# Fitting a nanobody to a RelE/ParE family toxin

How does a binder grip a surface where charged side chains crowd around a hydrophobic patch? The target is a type II toxin-antitoxin system RelE/ParE family toxin from Sphingomonas, and the site spans acid-rich helices and a neighbouring strand. Covering its polar groups costs them their water, so a binder must offer something in return.

Target sequence: MIRYRVDITAAAETDLEQVRRWLVLNAGVDAADRFLDEVAARIDTLETFPGRGSVPVPLADLDETIRQMPVGAWRLLYDVDEGTGGEGVVTIFAVVHERRSLVDALAERQRR

Starting nanobody: QVQLVESGGGLVQAGGSLRLSCAASRRTSDIYAMAWFRQAPGKEREFVAKIEWFIGLKTYGDSVKGRFTISRDNAEYLVYLQMDSLKPEDTAVYYCAATVERHFSSGPEYWDYWGQGTQVTVSS

The predicted pose of the binder on its target:
């Protein structure tokens, strides 16, 4: 069985905390908890089937290793590095709102 | 270095409950995530539950979902595993594990520090 290590960048963790705080303020603690439970469940699926996510349309011609997976009104952005011998690494590097321009969001992150 | 000490194991009747504790070293700010694994005789270590220290993300192995709850006490550098509705097949040595690397993975090969284990025995 192929198993991927699932890494999470500090930037992605900051994104998740910002979403959590926004949800607490605007939708309540229960909604924030449900969002985090769904995030954790999605992360677990990436250990065995990271290809489930789609290549974001704005990035399809530029970088095919970047994938997205929806969680509520947000998207988890992750990169898949296939290993050899059944070893690979998934890196979750951003969480962005579904309506935000991915090109703009990624450009802002690189300048930081 | 991170040192981990488990406690709370014991003998319990089927349907009963136990609460395991894991005390981590004082420098838990270096810890990214902690987990519980278990190993029955003749079997490989099985993932039970994990919790990420920054946001508190947590997930469970399929065999324990709905019956076990992982939690932490930030002020005491402690992680707990509440085990309810115990079954004889839950009998195993339970291990606490920790990592200082930024991952949220279930494979035992990704966890850097391990406790000595505590025995849990569930009788019929």
């Amino acid at each position: 069985m192929i198993r991927y290590r699932v890494d999470i960048t500090a930037a992605a963790e900051t994104d998740l905390e910002q979403v959590r705080r926004w949800l607490v303020l605007n939708a309540g603690v229960d909604a924030a908890d449900r969002f985090l439970d769904e995030v954790a469940a999605r992360i677990d699926t990436l250990e065995t089937f990271p290809g489930r996510g789609s290549v974001p349309v704005p990035l399809a011609d530029l970088d095919e290793t970047i994938r997205q997976m929806p969680v509520g009104a947000w998207r988890l952005l992750y990169d898949v590095d296939e290993g050899t011998g059944g070893e690979g690494v998934v890196t979750i590097f951003a969480v962005v709102h579904e309506r935000r321009s991915l090109v703009d969001a990624l450009a802002e992150r690189q300048r930081r | 270095q991170v040192q981990l000490v488990e406690s709370g194991g014991g003998l319990v009747q089927a349907g009963g409950s136990l609460r395991l504790s894991c005390a981590a070293s004082r420098r838990t700010s270096d810890i990214y995530a902690m987990a519980w694994f278990r190993q029955a005789p003749g079997k490989e270590r099985e993932f039970v539950a994990k919790i990420e220290w920054f946001i508190g993300l947590k997930t469970y192995g399929d065999s324990v979902k709905g019956r076990f709850t992982i939690s932490r006490d930030n002020a005491e550098y402690l992680v707990y595993l509440q085990m309810d509705s115990l079954k004889p097949e839950d009998t195993a040595v339970y291990y606490c594990a920790a990592t200082v690397e930024r991952h949220f993975s279930s494979g035992p090969e990704y966890w850097d520090y391990w406790g000595q284990g505590t025995q849990v025995t569930v009788s019929s």

All structures and outcomes here are model predictions, and experiments might show something different. Numbering runs sequentially along each chain, without an antibody numbering scheme.

Each round alters the incumbent, the best design so far. Replaced residues always belong to the binder, and the partners they touch belong to the target.

## Round 1: I55F and F104L

Q: Ile55 in CDR2 rests on the target's Leu16 and Leu36. Phe104 in CDR3 touches Ile43 and makes a backbone hydrogen bond with Val6. What if one grows and the other shrinks?

A: The predicted effect is strongly negative. Phe55 trades Leu36 for Glu13 and Glu17, while Leu104 keeps its contacts and adds Ile8. The binder's Lys50 loses its salt bridge to target Asp44, and its Leu57 and Thr59 leave target Ala40, suggesting that CDR2 sits less well.

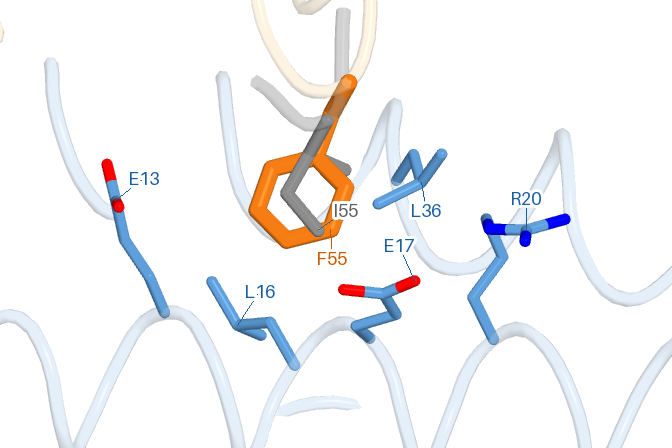
I55F near target Glu13, Leu16, Glu17 and Leu36, with the old side chain gray, the new one orange and target residues blue. Dashes in these pictures mark polar contacts in a single prediction; only those that persist from model to model count as bonds in the text.

## Round 2: L57W and Y110N

Q: Leu57 in CDR2 covers the target's Leu36, Val39 and Ala40, and Tyr110 in CDR3 lies against Arg5. How do tryptophan and asparagine compare?

A: The predicted effect is sharply negative, and no reliable pose emerges. Tryptophan may crowd the helix, or asparagine may be too small to cover Arg5.

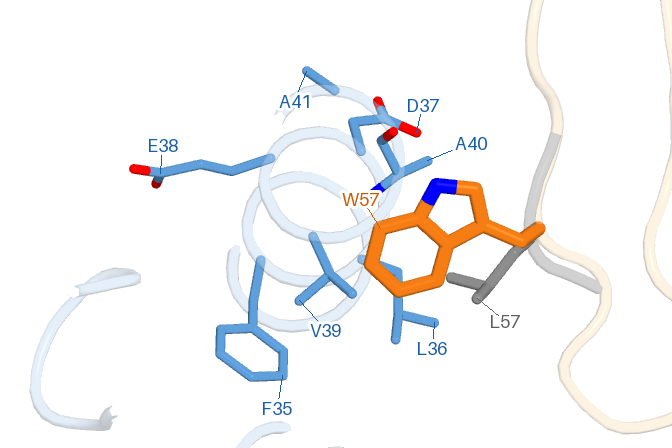
L57W, overlaid on the earlier pose, near target Leu36, Val39 and Ala40.

## Round 3: T59P and R102N

Q: Thr59 in CDR2 touches target Ala40 and hydrogen-bonds to Asp44. Arg102 in CDR3 contacts Ala10, forms a salt bridge with Glu13 and bonds backbone to backbone with Ile8. What do proline and asparagine bring?

A: They have a large negative predicted effect and leave the placement uncertain. Proline cannot donate a hydrogen bond and asparagine has no charge, so either could contribute.

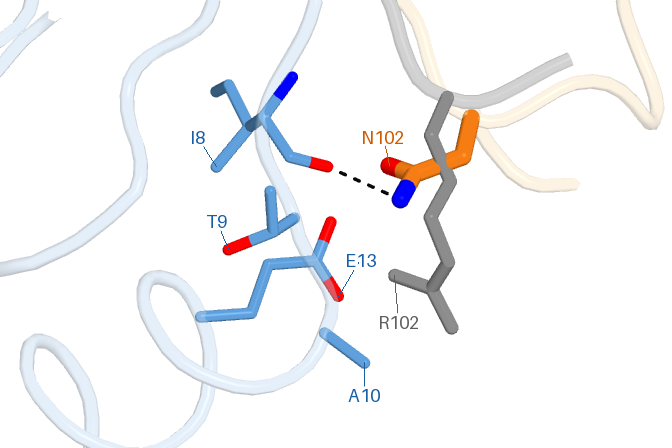
R102N beside target Ile8, Ala10 and Glu13.

## Round 4: E52R and G107A

Q: Glu52 in CDR2 sits near the target's like-charged Glu13, and Gly107 in CDR3 grazes Arg3 and Glu47. What follows from reversing that charge and adding a methyl group?

A: The predicted effect is heavily negative, with no dependable pose. Despite its complementary charge, arginine may not fit, or the loop may need glycine's flexibility.

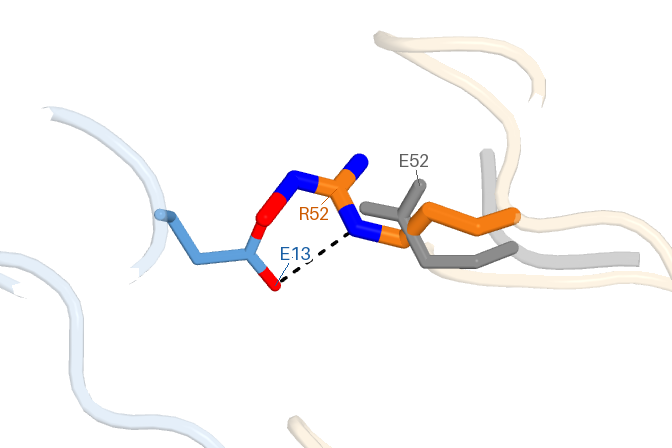
E52R beside target Glu13.

## Round 5: R102E and S106I

Q: Arg102 pairs with target Glu13, while Ser106 in CDR3 hydrogen-bonds to Glu47 through both backbone and side chain. How do an acid and a hydrocarbon fare here?

A: Again the predicted effect is strongly negative and the pose unresolved. Glu102 might repel Glu13, and Ile106 has no hydroxyl to offer Glu47.

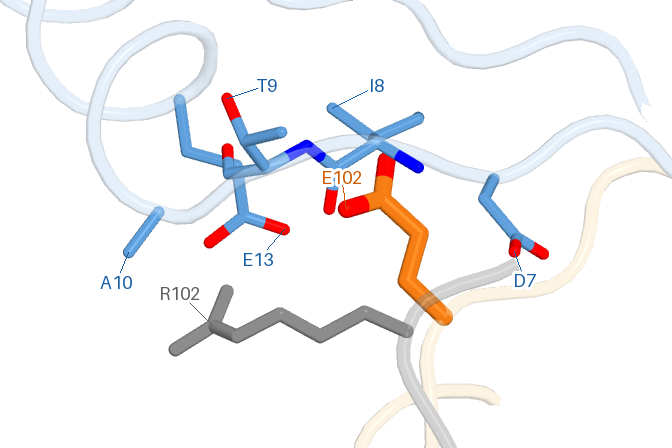
R102E, overlaid on the earlier pose, near target Ile8, Ala10 and Glu13.

## Round 6: R102K and S106H

Q: Suppose the partners of target Glu13 and Glu47 become lysine, still positive, and histidine, still polar?

A: A large negative predicted effect follows, without a trustworthy pose. Since the charge at 102 survives, suspicion falls on losing the small Ser106, though it is not tested alone.

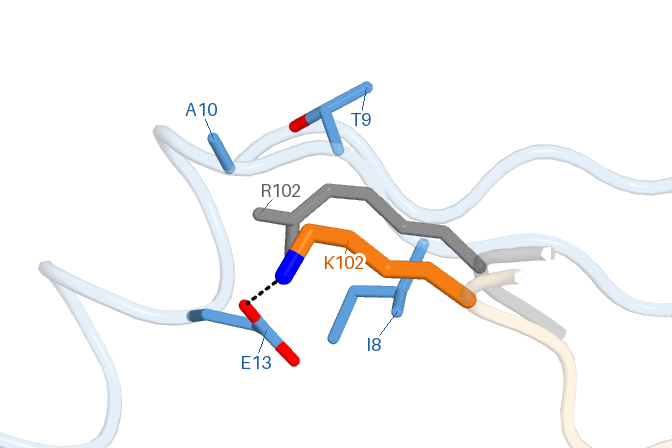
R102K beside target Ile8, Ala10 and Glu13.

## Round 7: R102H and Y110E

Q: Arg102 reaches target Glu13, and Tyr110 covers target Arg5. What about histidine for the first and an acid for the second?

A: The predicted effect is severely negative, and the binder finds no settled position. Glutamate could attract Arg5 in principle, but it lacks the flat ring that may matter there.

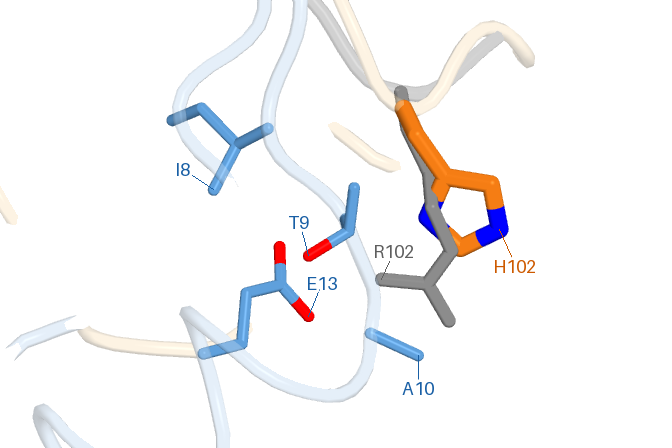
R102H, overlaid on the earlier pose, near target Ile8, Ala10 and Glu13.

## Round 8: F54R and E101R

Q: Phe54 in CDR2 only brushes target Glu13 and Glu17, while Glu101 in CDR3 forms a salt bridge with Arg5. What if both become arginine?

A: The predicted effect is about neutral, and the incumbent stays. Arg54 forms salt bridges with both glutamates, but Arg101 has no lasting partner and the binder's His103 leaves target Arg5. Gains and losses may cancel.

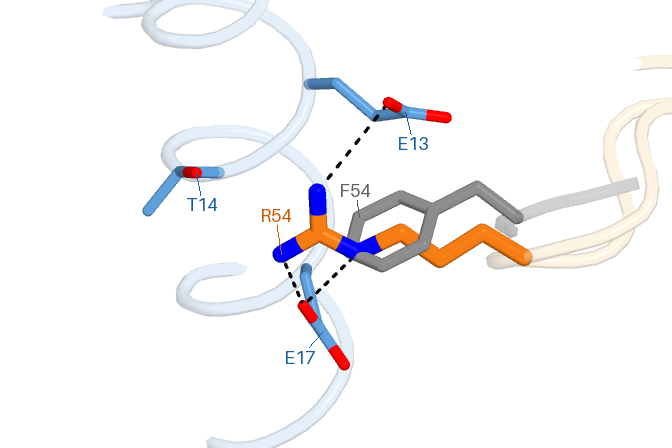
F54R beside target Glu13, Thr14 and Glu17.

## Round 9: Y32T and R102H

Q: Tyr32 in CDR1 touches and hydrogen-bonds to target Glu13, which is also Arg102's partner. What happens when both are shortened?

A: The predicted effect is negligible, so neither replacement is kept. Thr32 makes no persistent contact, and His102 retains only the backbone bond with Ile8. These links to Glu13 thus seem dispensable, which points to Y110E as the likelier problem in round 7.

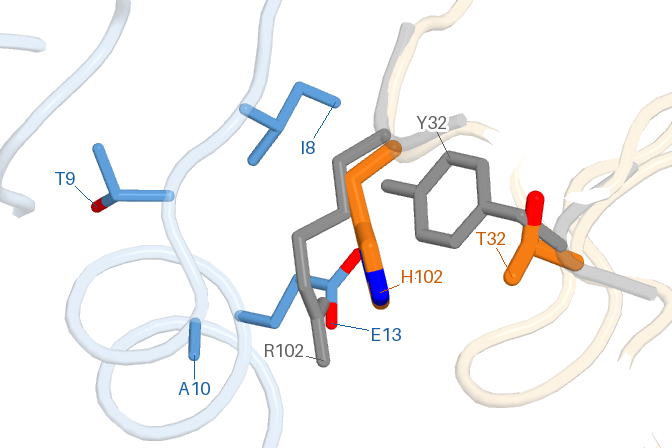
R102H and Y32T near target Ile8, Ala10 and Glu13.

## Round 10: S29D and S105T

Q: Ser29 in CDR1 has no regular partner, and Ser105 in CDR3 hydrogen-bonds to the backbone of target Val6. What do an added charge and an added methyl group do?

A: The predicted effect is positive, and both replacements enter the incumbent. Thr105 keeps the Val6 bond and now leans on Glu47, while Asp29 stays clear of the target. Closer packing by threonine is plausible, but an indirect role for Asp29 cannot be excluded.

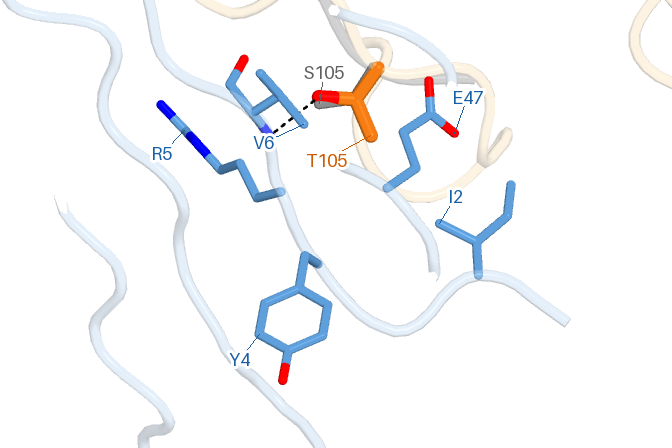
S105T near target Tyr4, Val6 and Glu47.

## Round 11: E52Y and F104L

Q: Glu52 still neighbours target Glu13, and Phe104 meets Val6 and Ile43. How does an uncharged ring at 52 combine with leucine at 104?

A: Together they have a negative predicted effect. Tyr52 finds no steady partner, while Leu104 touches Val6, Ile8 and Ile43. Target Asp44 gains the binder's Lys65 but loses its Lys50 and Thr59. The Lys50 link also breaks in round 1, hinting that F104L shifts the binder.

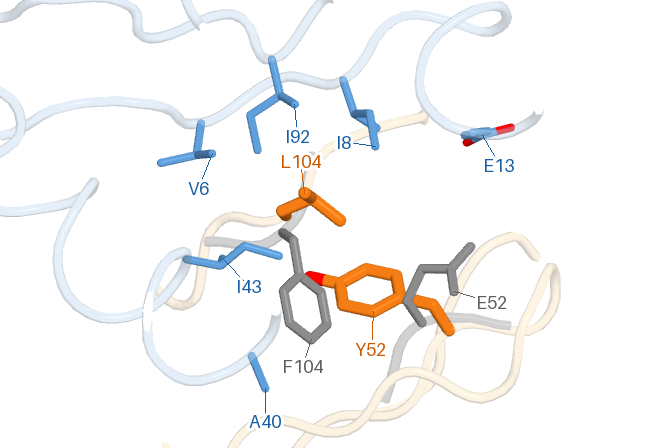
F104L and E52Y near target Val6, Ile8, Glu13 and Ile43.

## Round 12: R102K and G107Q

Q: Arg102 engages target Ile8, Ala10 and Glu13, while Gly107 now has no lasting contact. What do lysine and glutamine change?

A: The predicted effect comes out negative. Lys102 keeps Ala10 and Glu13, and Gln107 reaches Arg3 and the backbone of Tyr4. However, the bond to Ile8 disappears, as do the binder's Thr105 bond to target Val6 and Glu101 bridge to target Arg5. The new contacts apparently cost CDR3 its alignment on the strand.

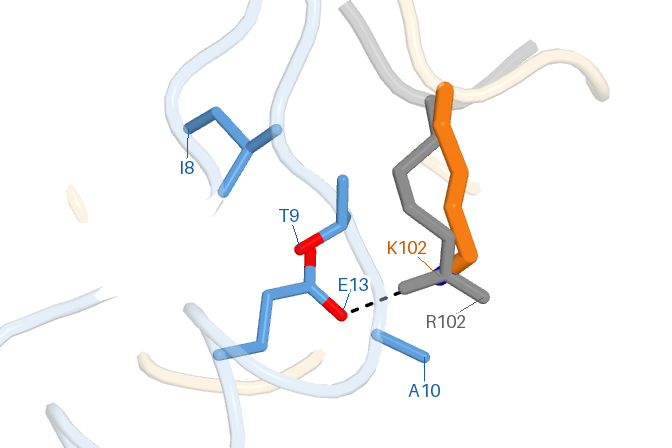
R102K beside target Ile8, Ala10 and Glu13.

## Round 13: K58R and R102Y

Q: Lys58 in CDR2 skims target Asp37 and Ala40, and Arg102 lies along Ile8 and Ala10. What about arginine at 58 and tyrosine at 102?

A: The predicted effect is deeply negative, with no credible pose. Tyrosine's larger ring may not fit where histidine does, but K58R could also be responsible.

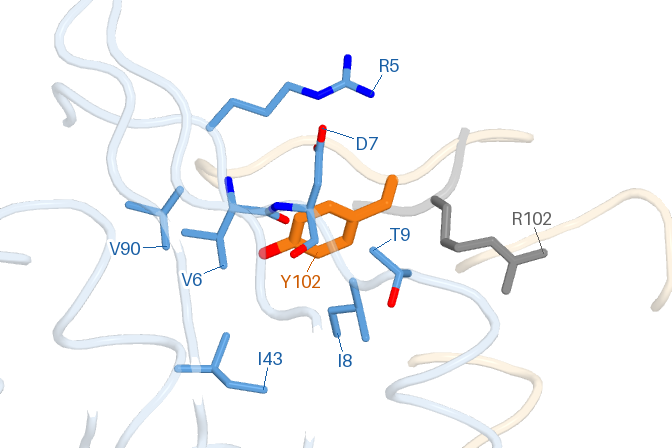
R102Y, overlaid on the earlier pose, near target Val6, Ile8 and Ile43.

## Round 14: F54V and H103Q

Q: Phe54 makes only glancing contact with target Glu13, and His103 in CDR3 rests on Arg5 and Asp7. What if both give up their rings?

A: Here the predicted effect is positive, and both replacements carry forward. Val54 settles against Glu13 and Gln103 keeps Arg5 and Asp7, although the binder's Phe104 leaves target Ile43. Compact valine or flexible, polar glutamine may fit more easily, but the contacts do not clearly explain the gain.

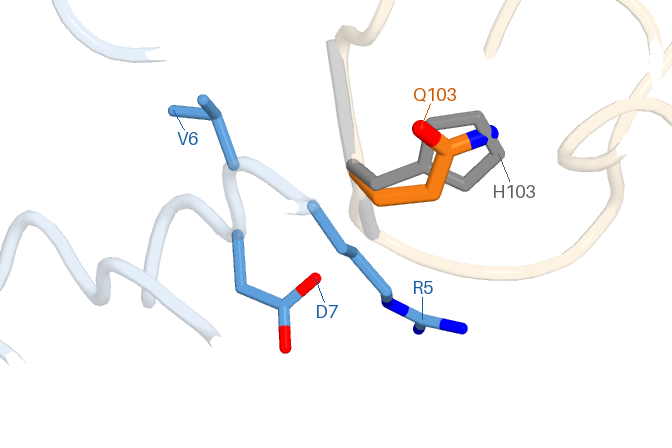
H103Q beside target Arg5, Val6 and Asp7.

## Round 15: L57Y and Y110L

Q: Leu57 covers target Leu36, Val39 and Ala40. Tyr110 lies on Arg5 and now also hydrogen-bonds to Glu87. What if they swap side chains?

A: The swap has a strongly negative predicted effect and leaves the pose in doubt. As in round 2, a ring arrives at 57 and leaves 110, so crowding and lost contact cannot be told apart.

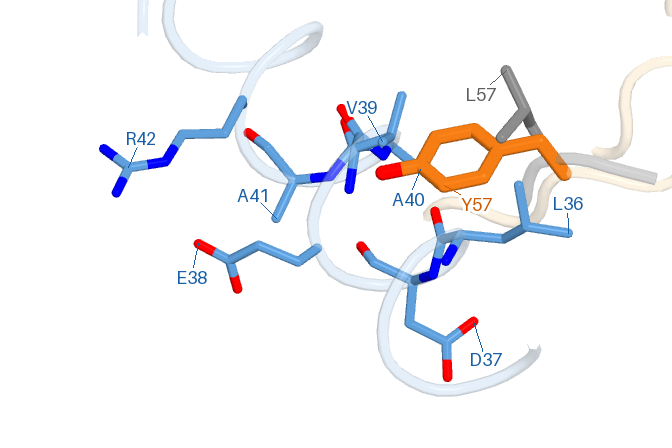
L57Y, overlaid on the earlier pose, near target Leu36, Val39 and Ala40.

## Round 16: Y32D and Y110N

Q: Tyr32 bonds to target Glu13, and Tyr110 meets Arg5 and Glu87. How do small polar side chains compare?

A: The predicted effect is large and negative, with no reliable placement. Asp32 may repel Glu13, and Asn110 is probably too short to do tyrosine's work.

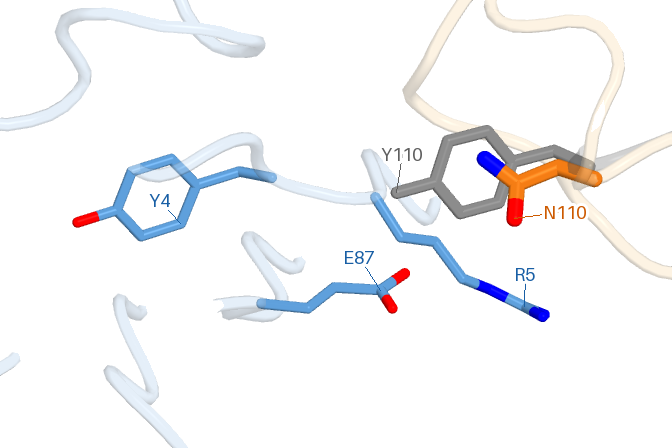
Y110N, overlaid on the earlier pose, near target Tyr4, Arg5 and Glu87.

## Round 17: F104E and S106D

Q: Phe104 makes a backbone bond with target Val6, and Ser106 bonds to Glu47. What do acids do at these positions?

A: Their predicted effect is sharply negative, and no firm pose results. Glu104 would probably bury a charge among hydrophobic residues, while Asp106 would face Glu47's like charge.

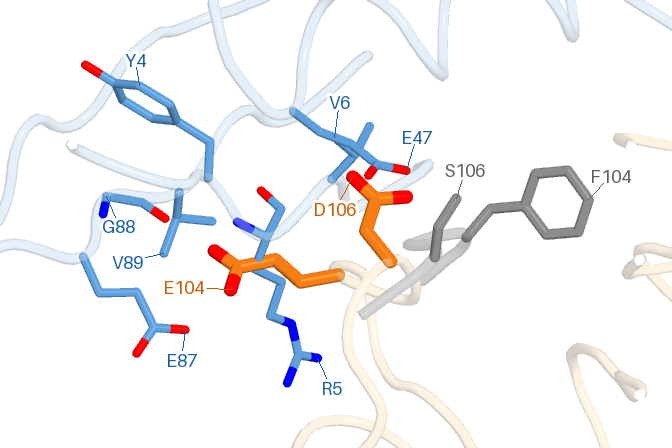
F104E and S106D, overlaid on the earlier pose, near target Arg5, Val6 and Glu47.

## The resulting design

The best design comes from round 14 and carries S29D, F54V, H103Q and S105T. Its predicted binding is far better than the starting nanobody's, and its interface is modelled with confidence.

Final sequence: QVQLVESGGGLVQAGGSLRLSCAASRRTDDIYAMAWFRQAPGKEREFVAKIEWVIGLKTYGDSVKGRFTISRDNAEYLVYLQMDSLKPEDTAVYYCAATVERQFTSGPEYWDYWGQGTQVTVSS

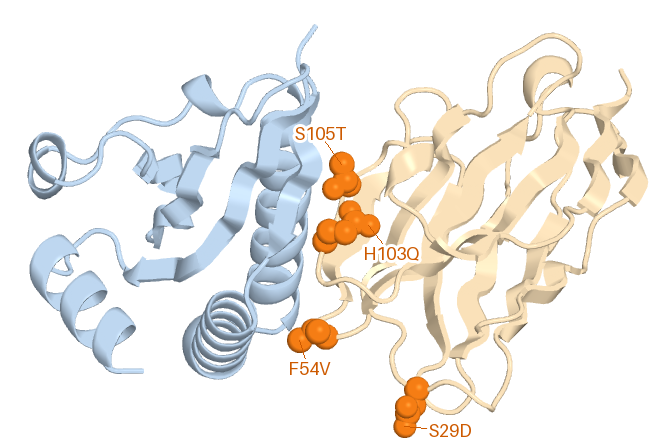
The final complex, with the target pale blue, the binder pale orange and side chains that differ from the start as orange spheres.

## What this target wants from a binder

The predictions favor a CDR3 aligned with the target's strand, with the backbones of binder residues 102 and 104 bonded to Ile8 and Val6. They favor phenylalanine at 104, threonine at 105 and a small hydroxyl at 106 to meet target Glu47. Around target Arg5, the favored design has Glu101 for charge pairing, polar Gln103 and aromatic Tyr110.

In CDR2, it has modest aliphatic side chains, Val54, Ile55 and Leu57, against the helices. The binder's Lys50 and Thr59 satisfy target Asp44, and Lys50 also reaches Glu47. A salt bridge to target Glu13 appears optional, since the final Arg102 makes none.

The predictions disfavor rings at binder positions 55 and 57, proline at 59, bulk or acid at 106, and replacing Phe104, Gly107 or Tyr110. Even relieving the like-charge contact at Glu52 brings no predicted gain in the variants tried. Because every replacement comes paired with another, these preferences remain inferences.